Mutating a nanobody against a streptococcal DUF1542 protein

The starting design was a 126-residue nanobody that lay across a helical surface of a DUF1542 domain-containing protein from Streptococcus pseudopneumoniae. All structures and binding changes described here came from computation, and none was measured.

Target sequence, possibly a single domain of the protein: RDAQQGGERAIQNVGQTGVAKPTAQHALEDAAQRKRDAIDQDKGLIDTEKQAAKEKVNEALEAAKRTLQDATNEDGIRDAQQGGERAIQNVGQTGVAKPTAQ

Starting nanobody: QVQLQESGGGLVQAGGSLRLSCAASGNIESILYSGWYRQAPGKERELVASITRHGGTNYADSVKGRFTISRDNAKNTVYLQMNSLKPEDTAVYYCAAIILVPTDSGPDSYDFGYYWGQGTQVTVSS

Computed backbone of the complex, before any changes:
Amino acid sequence: RDAQQGGERAIQNVGQTGVAKPTAQHALEDAAQRKRDAIDQDKGLIDTEKQAAKEKVNEALEAAKRTLQDATNEDGIRDAQQGGERAIQNVGQTGVAKPTAQ
Amino acid sequence: QVQLQESGGGLVQAGGSLRLSCAASGNIESILYSGWYRQAPGKERELVASITRHGGTNYADSVKGRFTISRDNAKNTVYLQMNSLKPEDTAVYYCAAIILVPTDSGPDSYDFGYYWGQGTQVTVSS
């Protein structure tokens, strides 16, 4: 069920399982890499479209990381990860021209 | 459906000020992150300023001390106050946000969306 991204980070890590933010960050980075790989394998995109889409993936990843750094509790970490993964997945949803490759 | 609407762009002389607004409309539970991005002709889009749910801000080095990002949660609006504008600030400015949206599946059920505005032109003449 979808419950529908300083010293504060260090304090949270002590009060949690110790890897909540690092685990969420790795998940976001993995999602971004898988999306970039999928973009590279998409034969319906030309090179300029692939580059533009990958830049948008990196942009979404950075937004998600900032949201994650802002989190003060477990719900905030979860929101940052889920929101960031959605943002990464949605890259190209309104992409450039429709593919005509066959 | 959530939409972002940008306003406040225009032509201004160097040294002048503009205030950009990004109003989010729709059924919104929370804005987790919002950022202003800009793209000048022939350049990659770059982050200018961002603000998070709890008010954490980040700025590009080129705008620190001149630009201020803020948010008004009651209006679901994010602002970029741009002071001491320079010709190199000329670009299309885009608002983006990560937004938590309630669903039909109950009071604790949310979707996560990543939304972009259509852009507003800022032109700074010397």
């Amino acid at each position: 069920r979808d419950a529908q991204q300083g010293g504060e980070r260090a304090i949270q890590n002590v009060g949690q399982t110790g890897v909540a933010k690092p685990t969420a960050q790795h998940a976001l980075e993995d999602a971004a890499q898988r999306k970039r790989d999928a973009i590279d394998q998409d034969k319906g995109l030309i090179d300029t479209e692939k580059q533009a889409a990958k830049e948008k993936v990196n942009e979404a990843l950075e937004a998600a990381k900032r949201t994650l750094q802002d989190a003060t509790n477990e719900d905030g970490i979860r929101d940052a990860q889920q929101g960031g993964e959605r943002a990464i997945q949605n890259v190209g949803q309104t992409g450039v021209a429709k593919p005509t490759a066959q | 459906q959530v939409q972002l609407q940008e306003s406040g762009g225009g032509l201004v002389q160097a040294g002048g000020s503009l205030r950009l607004s990004c109003a989010a409309s729709g059924n919104i539970e929370s804005i987790l992150y919002s950022g202003w991005y800009r793209q000048a002709p022939g350049k990659e889009r770059e982050l200018v300023a961002s603000i998070t749910r709890h008010g954490g801000t980040n700025y590009a080095d080129s705008v620190k001390g001149r630009f201020t990002i803020s948010r008004d949660n009651a209006k679901n609006t994010v602002y970029l106050q741009m002071n001491s504008l320079k010709p190199e600030d000329t670009a299309v400015y885009y608002c983006a946000a990560i937004i938590l949206v309630p669903t039909d599946s109950g009071p604790d059920s949310y979707d996560f969306g990543y939304y972009w505005g259509q852009g507003t032109q800022v032109t700074v003449s010397s």

Residues are numbered sequentially along each chain, without an antibody scheme. In the nanobody's first binding loop, CDR1, Leu32 rested on target Thr67 and Asp79, and Tyr33 on Ala63 and Arg66. From CDR2, Thr52 and the backbone of His54 hydrogen-bonded to target Asp70. From CDR3, Ile98, Phe112 and Tyr114 covered a surface that included target Ala60, Ala63, Gly83 and Ala87. The framework also took part, with Tyr37, Arg45 and Trp116 gathered around target Glu59.

Each round mutated the best design so far, called the template, and was compared with it.

The first round made Y110T in CDR3, and the variant was predicted to bind far worse than the template. Tyr110 had no stable contact with the target, yet with threonine there the nanobody could not be placed with confidence. The contacts did not explain the loss.

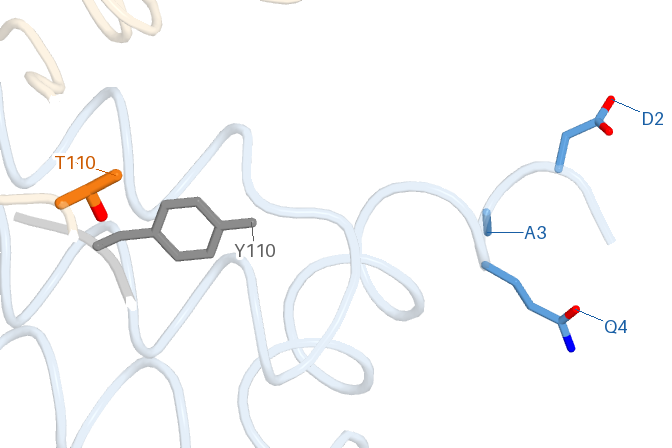
Y110T with target Asp2, Ala3 and Gln4, showing the old side chain in gray, the new one in orange and target residues in blue. Only one of the repeated predictions is pictured each time, with dashes for its possible hydrogen bonds; the text goes by what most predictions agree on, which may be fewer bonds.

The next variant carried L32N in CDR1 and was expected to bind much more weakly. Leucine had lain against target Thr67 and Asp79, whereas the variant had no reliable pose. Asparagine is similar in size but polar, so the position probably depended on a nonpolar surface.

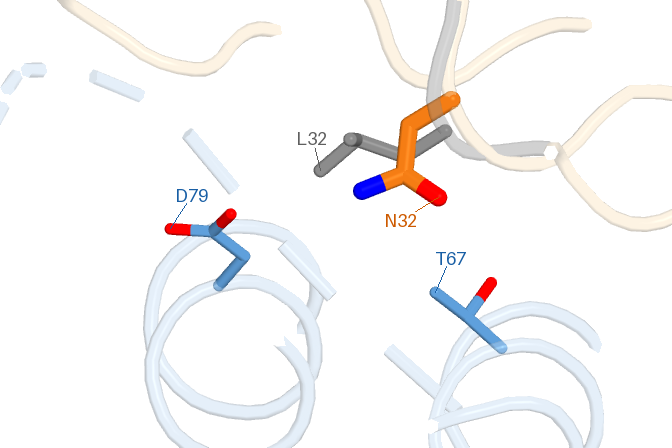
L32N laid onto the earlier pose, with target Thr67 and Asp79.

With Y110V in CDR3, predicted affinity rose, and this variant became the template. The pose shifted, although valine, like tyrosine, had no lasting hold on the target. Valine and threonine have nearly the same shape, so their opposite outcomes may reflect how a methyl or a hydroxyl affected the loop itself. The contacts offered no explanation.

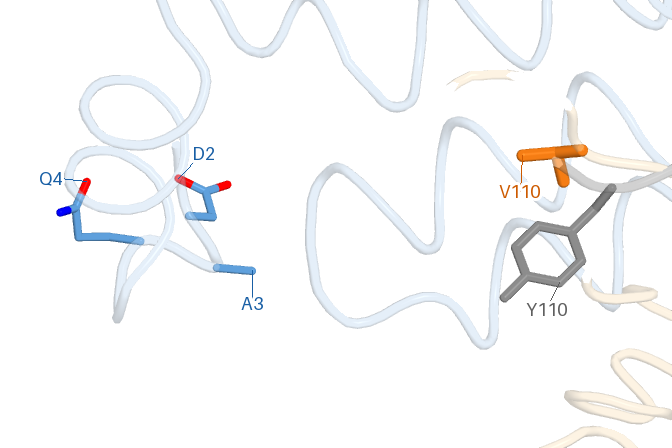
Y110V with target Asp2, Ala3 and Gln4.

The binder bearing S50F+G55P in CDR2 fell far short of the template in predicted binding. Ser50 had only grazed target Arg66, as Gly55 had Asp70, and the variant had no dependable placement. A bulky ring might have crowded the interface, or proline might have distorted the turn, but the paired mutations could not be judged separately.

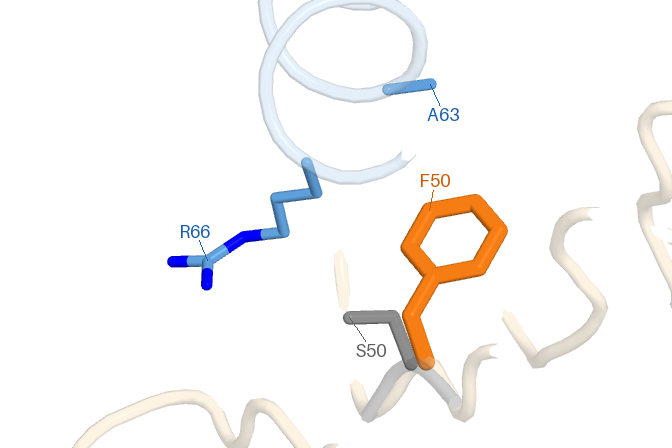
S50F laid onto the earlier pose, with target Ala63 and Arg66.

For G56I, also in CDR2, the computed verdict was a large loss of binding. Gly56 had lightly touched target Asp70, and with isoleucine no convincing pose emerged. Glycine takes little room and permits backbone angles that branched residues resist, and either property could have mattered here.

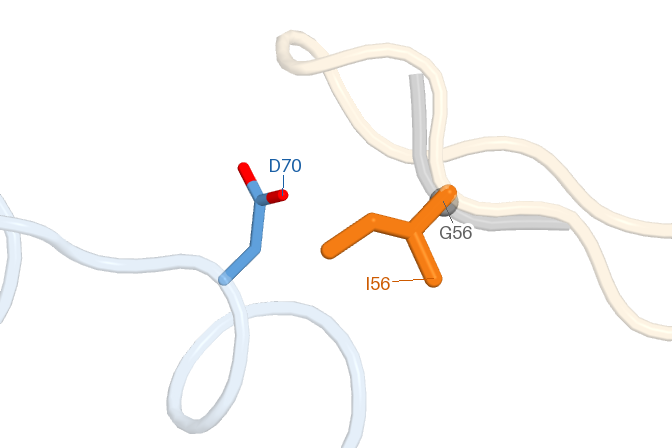
G56I laid onto the earlier pose, with target Asp70.

Set against the template, N58K in CDR2 ranked lower in predicted binding. In the template, Asn58 both leaned on target Arg66 and hydrogen-bonded to it. Lysine kept the packing but lost the bond, while the pose shifted and the backbone of binder Gly56 bonded to Arg66 instead. Lysine cannot accept a hydrogen bond from arginine and carries the same charge, which plausibly made it a poorer partner.

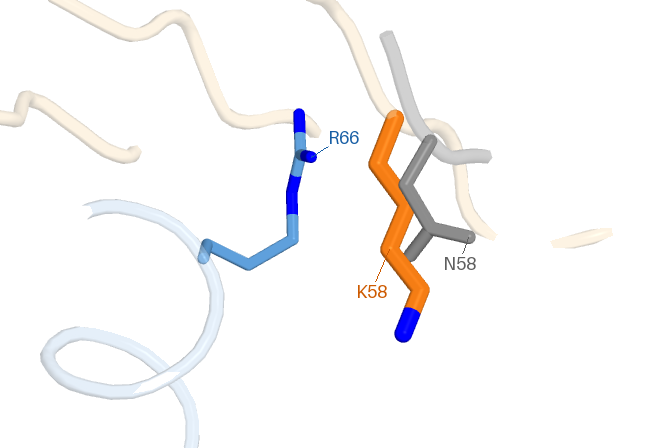
N58K with target Arg66.

Compared with the template, Y33D in CDR1 was predicted to bind far less well. Tyr33 had covered target Ala63 and Arg66, and the aspartate variant could not be positioned reliably. Although aspartate can pair with arginine, it probably could not replace a broad ring lying over alanine and the arginine's hydrocarbon stem.

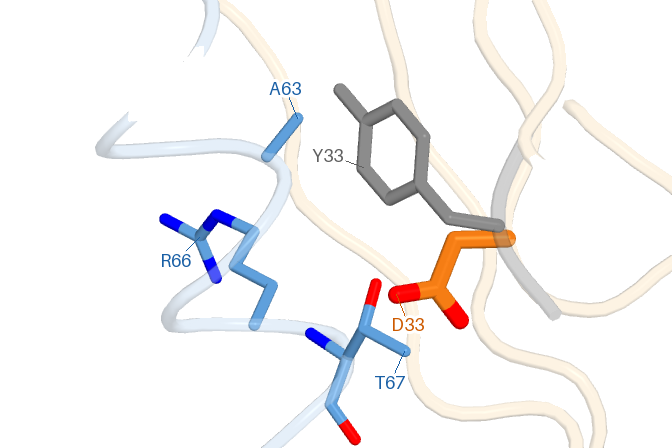
Y33D laid onto the earlier pose, with target Ala63, Arg66 and Thr67.

The R53Y variant, altered in CDR2, was expected to hold the target much more weakly, and its placement was uncertain. Arg53 had hydrogen-bonded to target Asp70 through its backbone, which tyrosine could also do in principle. That contact therefore did not explain the result, though removing a positive charge near target Asp70 and Asp79 may have contributed.

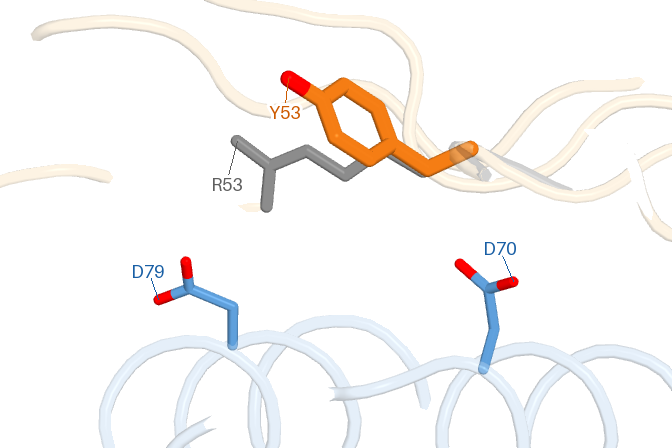
R53Y laid onto the earlier pose, with target Asp70 and Asp79.

With L100R in CDR3, computed affinity increased, and the mutation joined Y110V in the template. Leucine had only brushed target Asp79, whereas arginine formed a salt bridge with it. The new charge also lay close to target Arg78, but attraction to the aspartate apparently outweighed that repulsion.

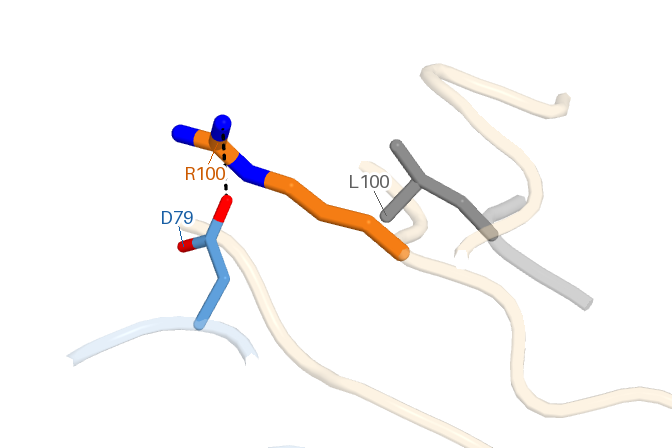
L100R with target Asp79.

The nanobody carrying G113S in CDR3 did far worse than the template in the prediction. Gly113 had made glancing contact with target Arg86 and Asn90, and the serine variant lacked a trustworthy pose. Even a small side chain may have been too much for this space or for the loop's conformation.

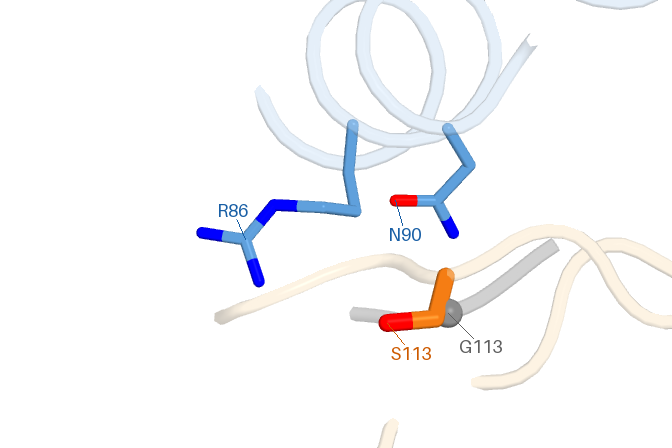
G113S laid onto the earlier pose, with target Arg86 and Asn90.

For F112H in CDR3, modelled binding worsened sharply. Phe112 had sat over target Gly83, touching Asp79, Gln82 and Arg86, with its backbone hydrogen-bonded to Arg86. No clear pose survived the mutation. A helical glycine leaves a shallow hollow that a flat ring can fill, and histidine was probably too small and polar for it.

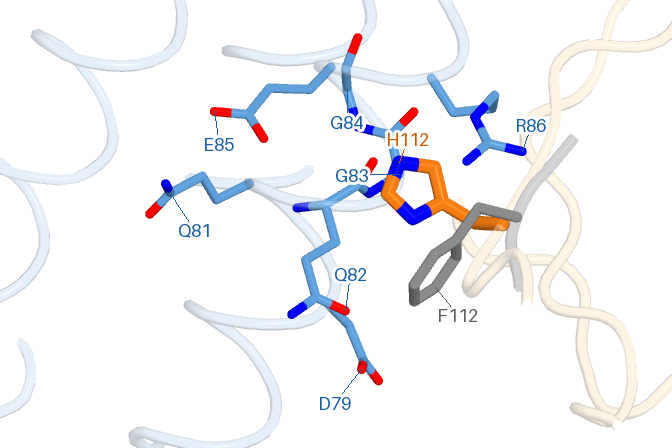
F112H laid onto the earlier pose, with target Asp79, Gln82, Gly83 and Arg86.

F112P, at the same position, stood far below the template in predicted affinity and gave no settled pose. Proline lacks the reach to cover target Gly83 and its neighbors as phenylalanine had. It also restricts the backbone, which may have disturbed the hydrogen bond to target Arg86.

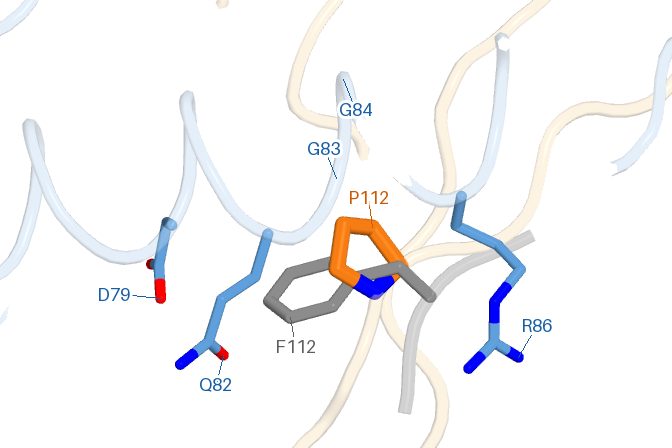
F112P laid onto the earlier pose, with target Asp79, Gln82, Gly83 and Arg86.

Relative to the template, D111G+Y114H in CDR3 was computed to bind far worse. Asp111 had formed a salt bridge with target Arg86, and Tyr114 had lain against Ala60, Ala87 and Asn90. The variant could not be placed securely. Losing the charge, shrinking the ring, or both could have been responsible.

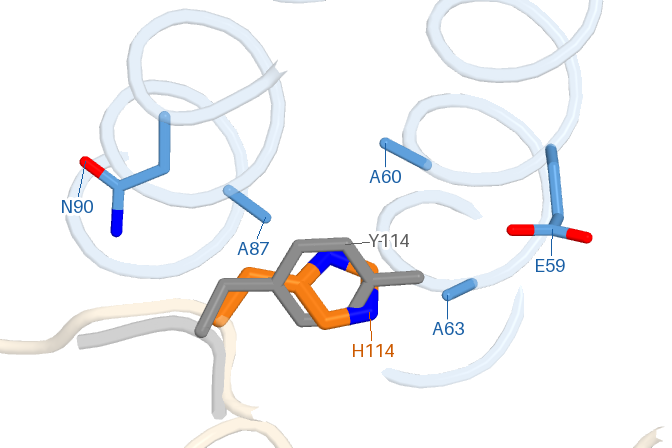
Y114H laid onto the earlier pose, with target Glu59, Ala60, Ala63, Ala87 and Asn90.

The F112L variant in CDR3 was predicted to bind much less tightly, with no reliable pose to replace the phenylalanine's fit around target Gly83. Leucine preserves nonpolar character but is branched and smaller. Together with histidine and proline, it suggested that the site needed a broad, flat face as well as hydrophobicity.

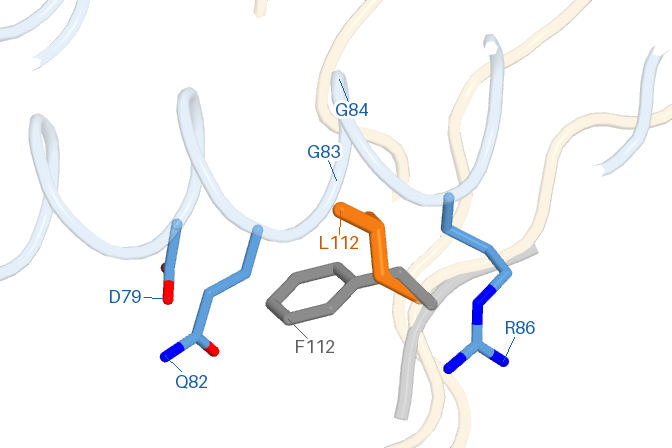
F112L laid onto the earlier pose, with target Asp79, Gln82, Gly83 and Arg86.

With H54G+F112W, spanning CDR2 and CDR3, predicted affinity went up, and both mutations entered the template. His54 had rested on target Asp70 and bonded to it through the backbone, whereas glycine merely skimmed it. Trp112 kept the packing on target Gly83 and Arg86, gave up Asp79 and Gln82, and moved its backbone hydrogen bond from Arg86 to Asn90.

The pose shifted as well. Binder Thr52 traded target Arg66 for Thr67, Arg53 lost its backbone bond to Asp70 but settled against Asp79, and Ile98 reached Ala64. Binder Glu44 also left the like-charged target Glu55. Tryptophan fitted the apparent preference for a broad ring, and glycine may have let CDR2 resettle, but neither was tested alone.

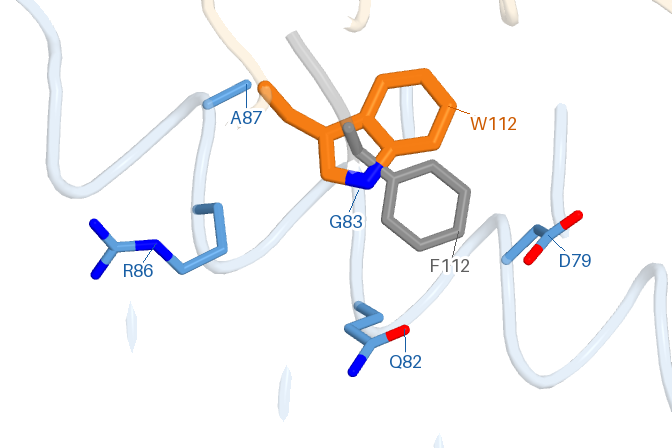
F112W with target Asp79, Gln82, Gly83, Arg86 and Ala87.

The binder bearing G56M in CDR2 underperformed the template in predicted binding. The backbone of Gly56 now hydrogen-bonded to target Asp70, and methionine replaced that bond with simple packing. Binder Thr52 also lost target Thr67, Asn58 lost its bond to Arg66, and Ile98 lost Ala64. As with isoleucine earlier, added bulk seemed to prevent this turn from seating closely.

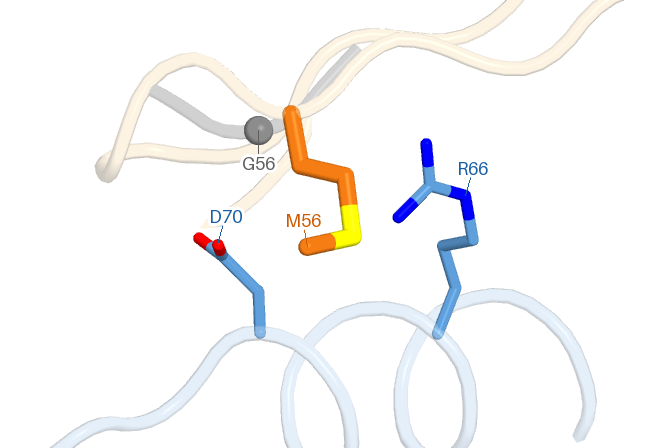
G56M with target Arg66 and Asp70.

For N58S in CDR2, the predicted verdict was little change, and the template kept its asparagine. Serine retained the hydrogen bond to target Arg66 but not the packing. Since lysine had done the reverse and fared worse, a neutral hydrogen-bond acceptor appeared to matter more here than contact area.

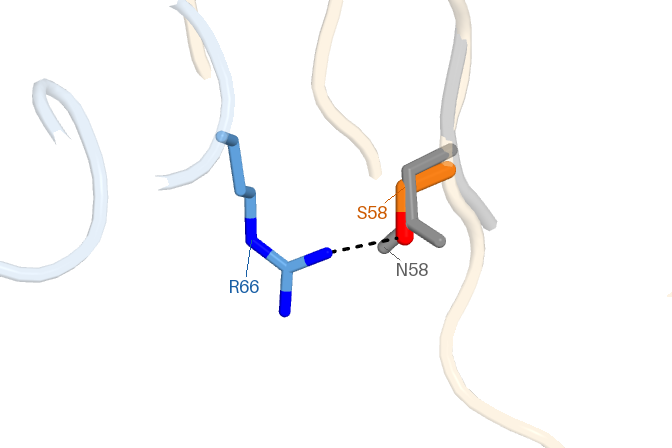
N58S with target Arg66.

Y114I in CDR3 ranked far beneath the template in computed binding. Tyr114 by then hydrogen-bonded to target Glu59 and lay against Glu59 and Ala60, while the isoleucine variant had no well-defined pose. Isoleucine offers neither a hydroxyl nor a flat ring, and either loss could have counted.

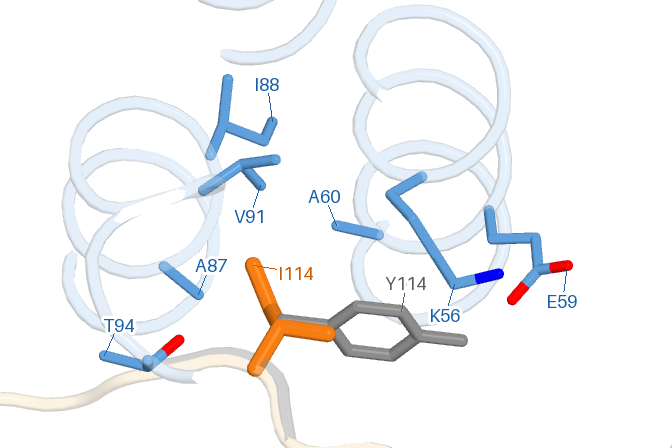
Y114I laid onto the earlier pose, with target Lys56, Glu59, Ala60 and Ala87.

The best design overall carried H54G+L100R+Y110V+F112W. It was predicted to bind far better than the starting nanobody, with a confidently modelled interface.

Final nanobody: QVQLQESGGGLVQAGGSLRLSCAASGNIESILYSGWYRQAPGKERELVASITRGGGTNYADSVKGRFTISRDNAKNTVYLQMNSLKPEDTAVYYCAAIIRVPTDSGPDSVDWGYYWGQGTQVTVSS

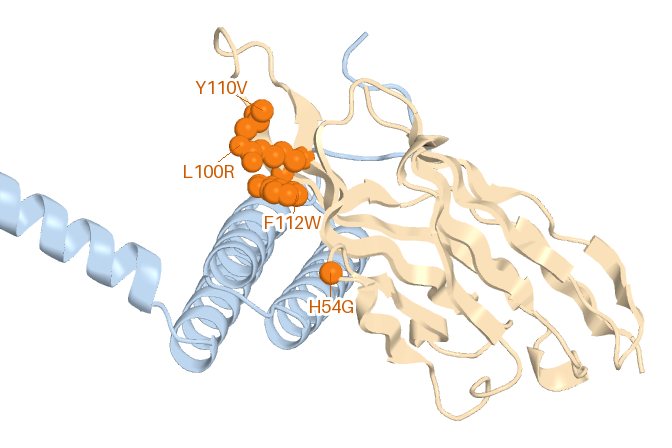
The final complex, with the target in pale blue, the binder in pale orange and side chains that differ from the start as orange spheres.

For this target, the predictions favored broad nonpolar side chains over the small residues of its helices. Binder position 112 suited a large aromatic ring over target Gly83 and Arg86, either phenylalanine or, alongside Gly54, tryptophan. Leu32, Tyr33 and Tyr114 were best retained, the last also bonding to target Glu59. Ile98 covered target Ala63, Ala64 and Ala87, although it was never varied.

Around that core, the models favored complementary polar groups. Positive charge suited the region near target Asp79: arginine helped at binder position 100, although the final salt bridge came from Arg53. Target Arg66 was served by asparagine or serine at binder position 58, and Asp70 by Thr52 and the backbone of Gly56. Binder Asp111 paired with target Arg86 and Arg45 with Glu59, though neither was tested on its own. Valine was preferred at position 110, for reasons the contacts did not reveal.

The predictions argued against adding side chains at binder Gly56 or Gly113, placing lysine opposite target Arg66, making Leu32 polar, or replacing the rings at binder positions 33, 112 and 114 with smaller residues.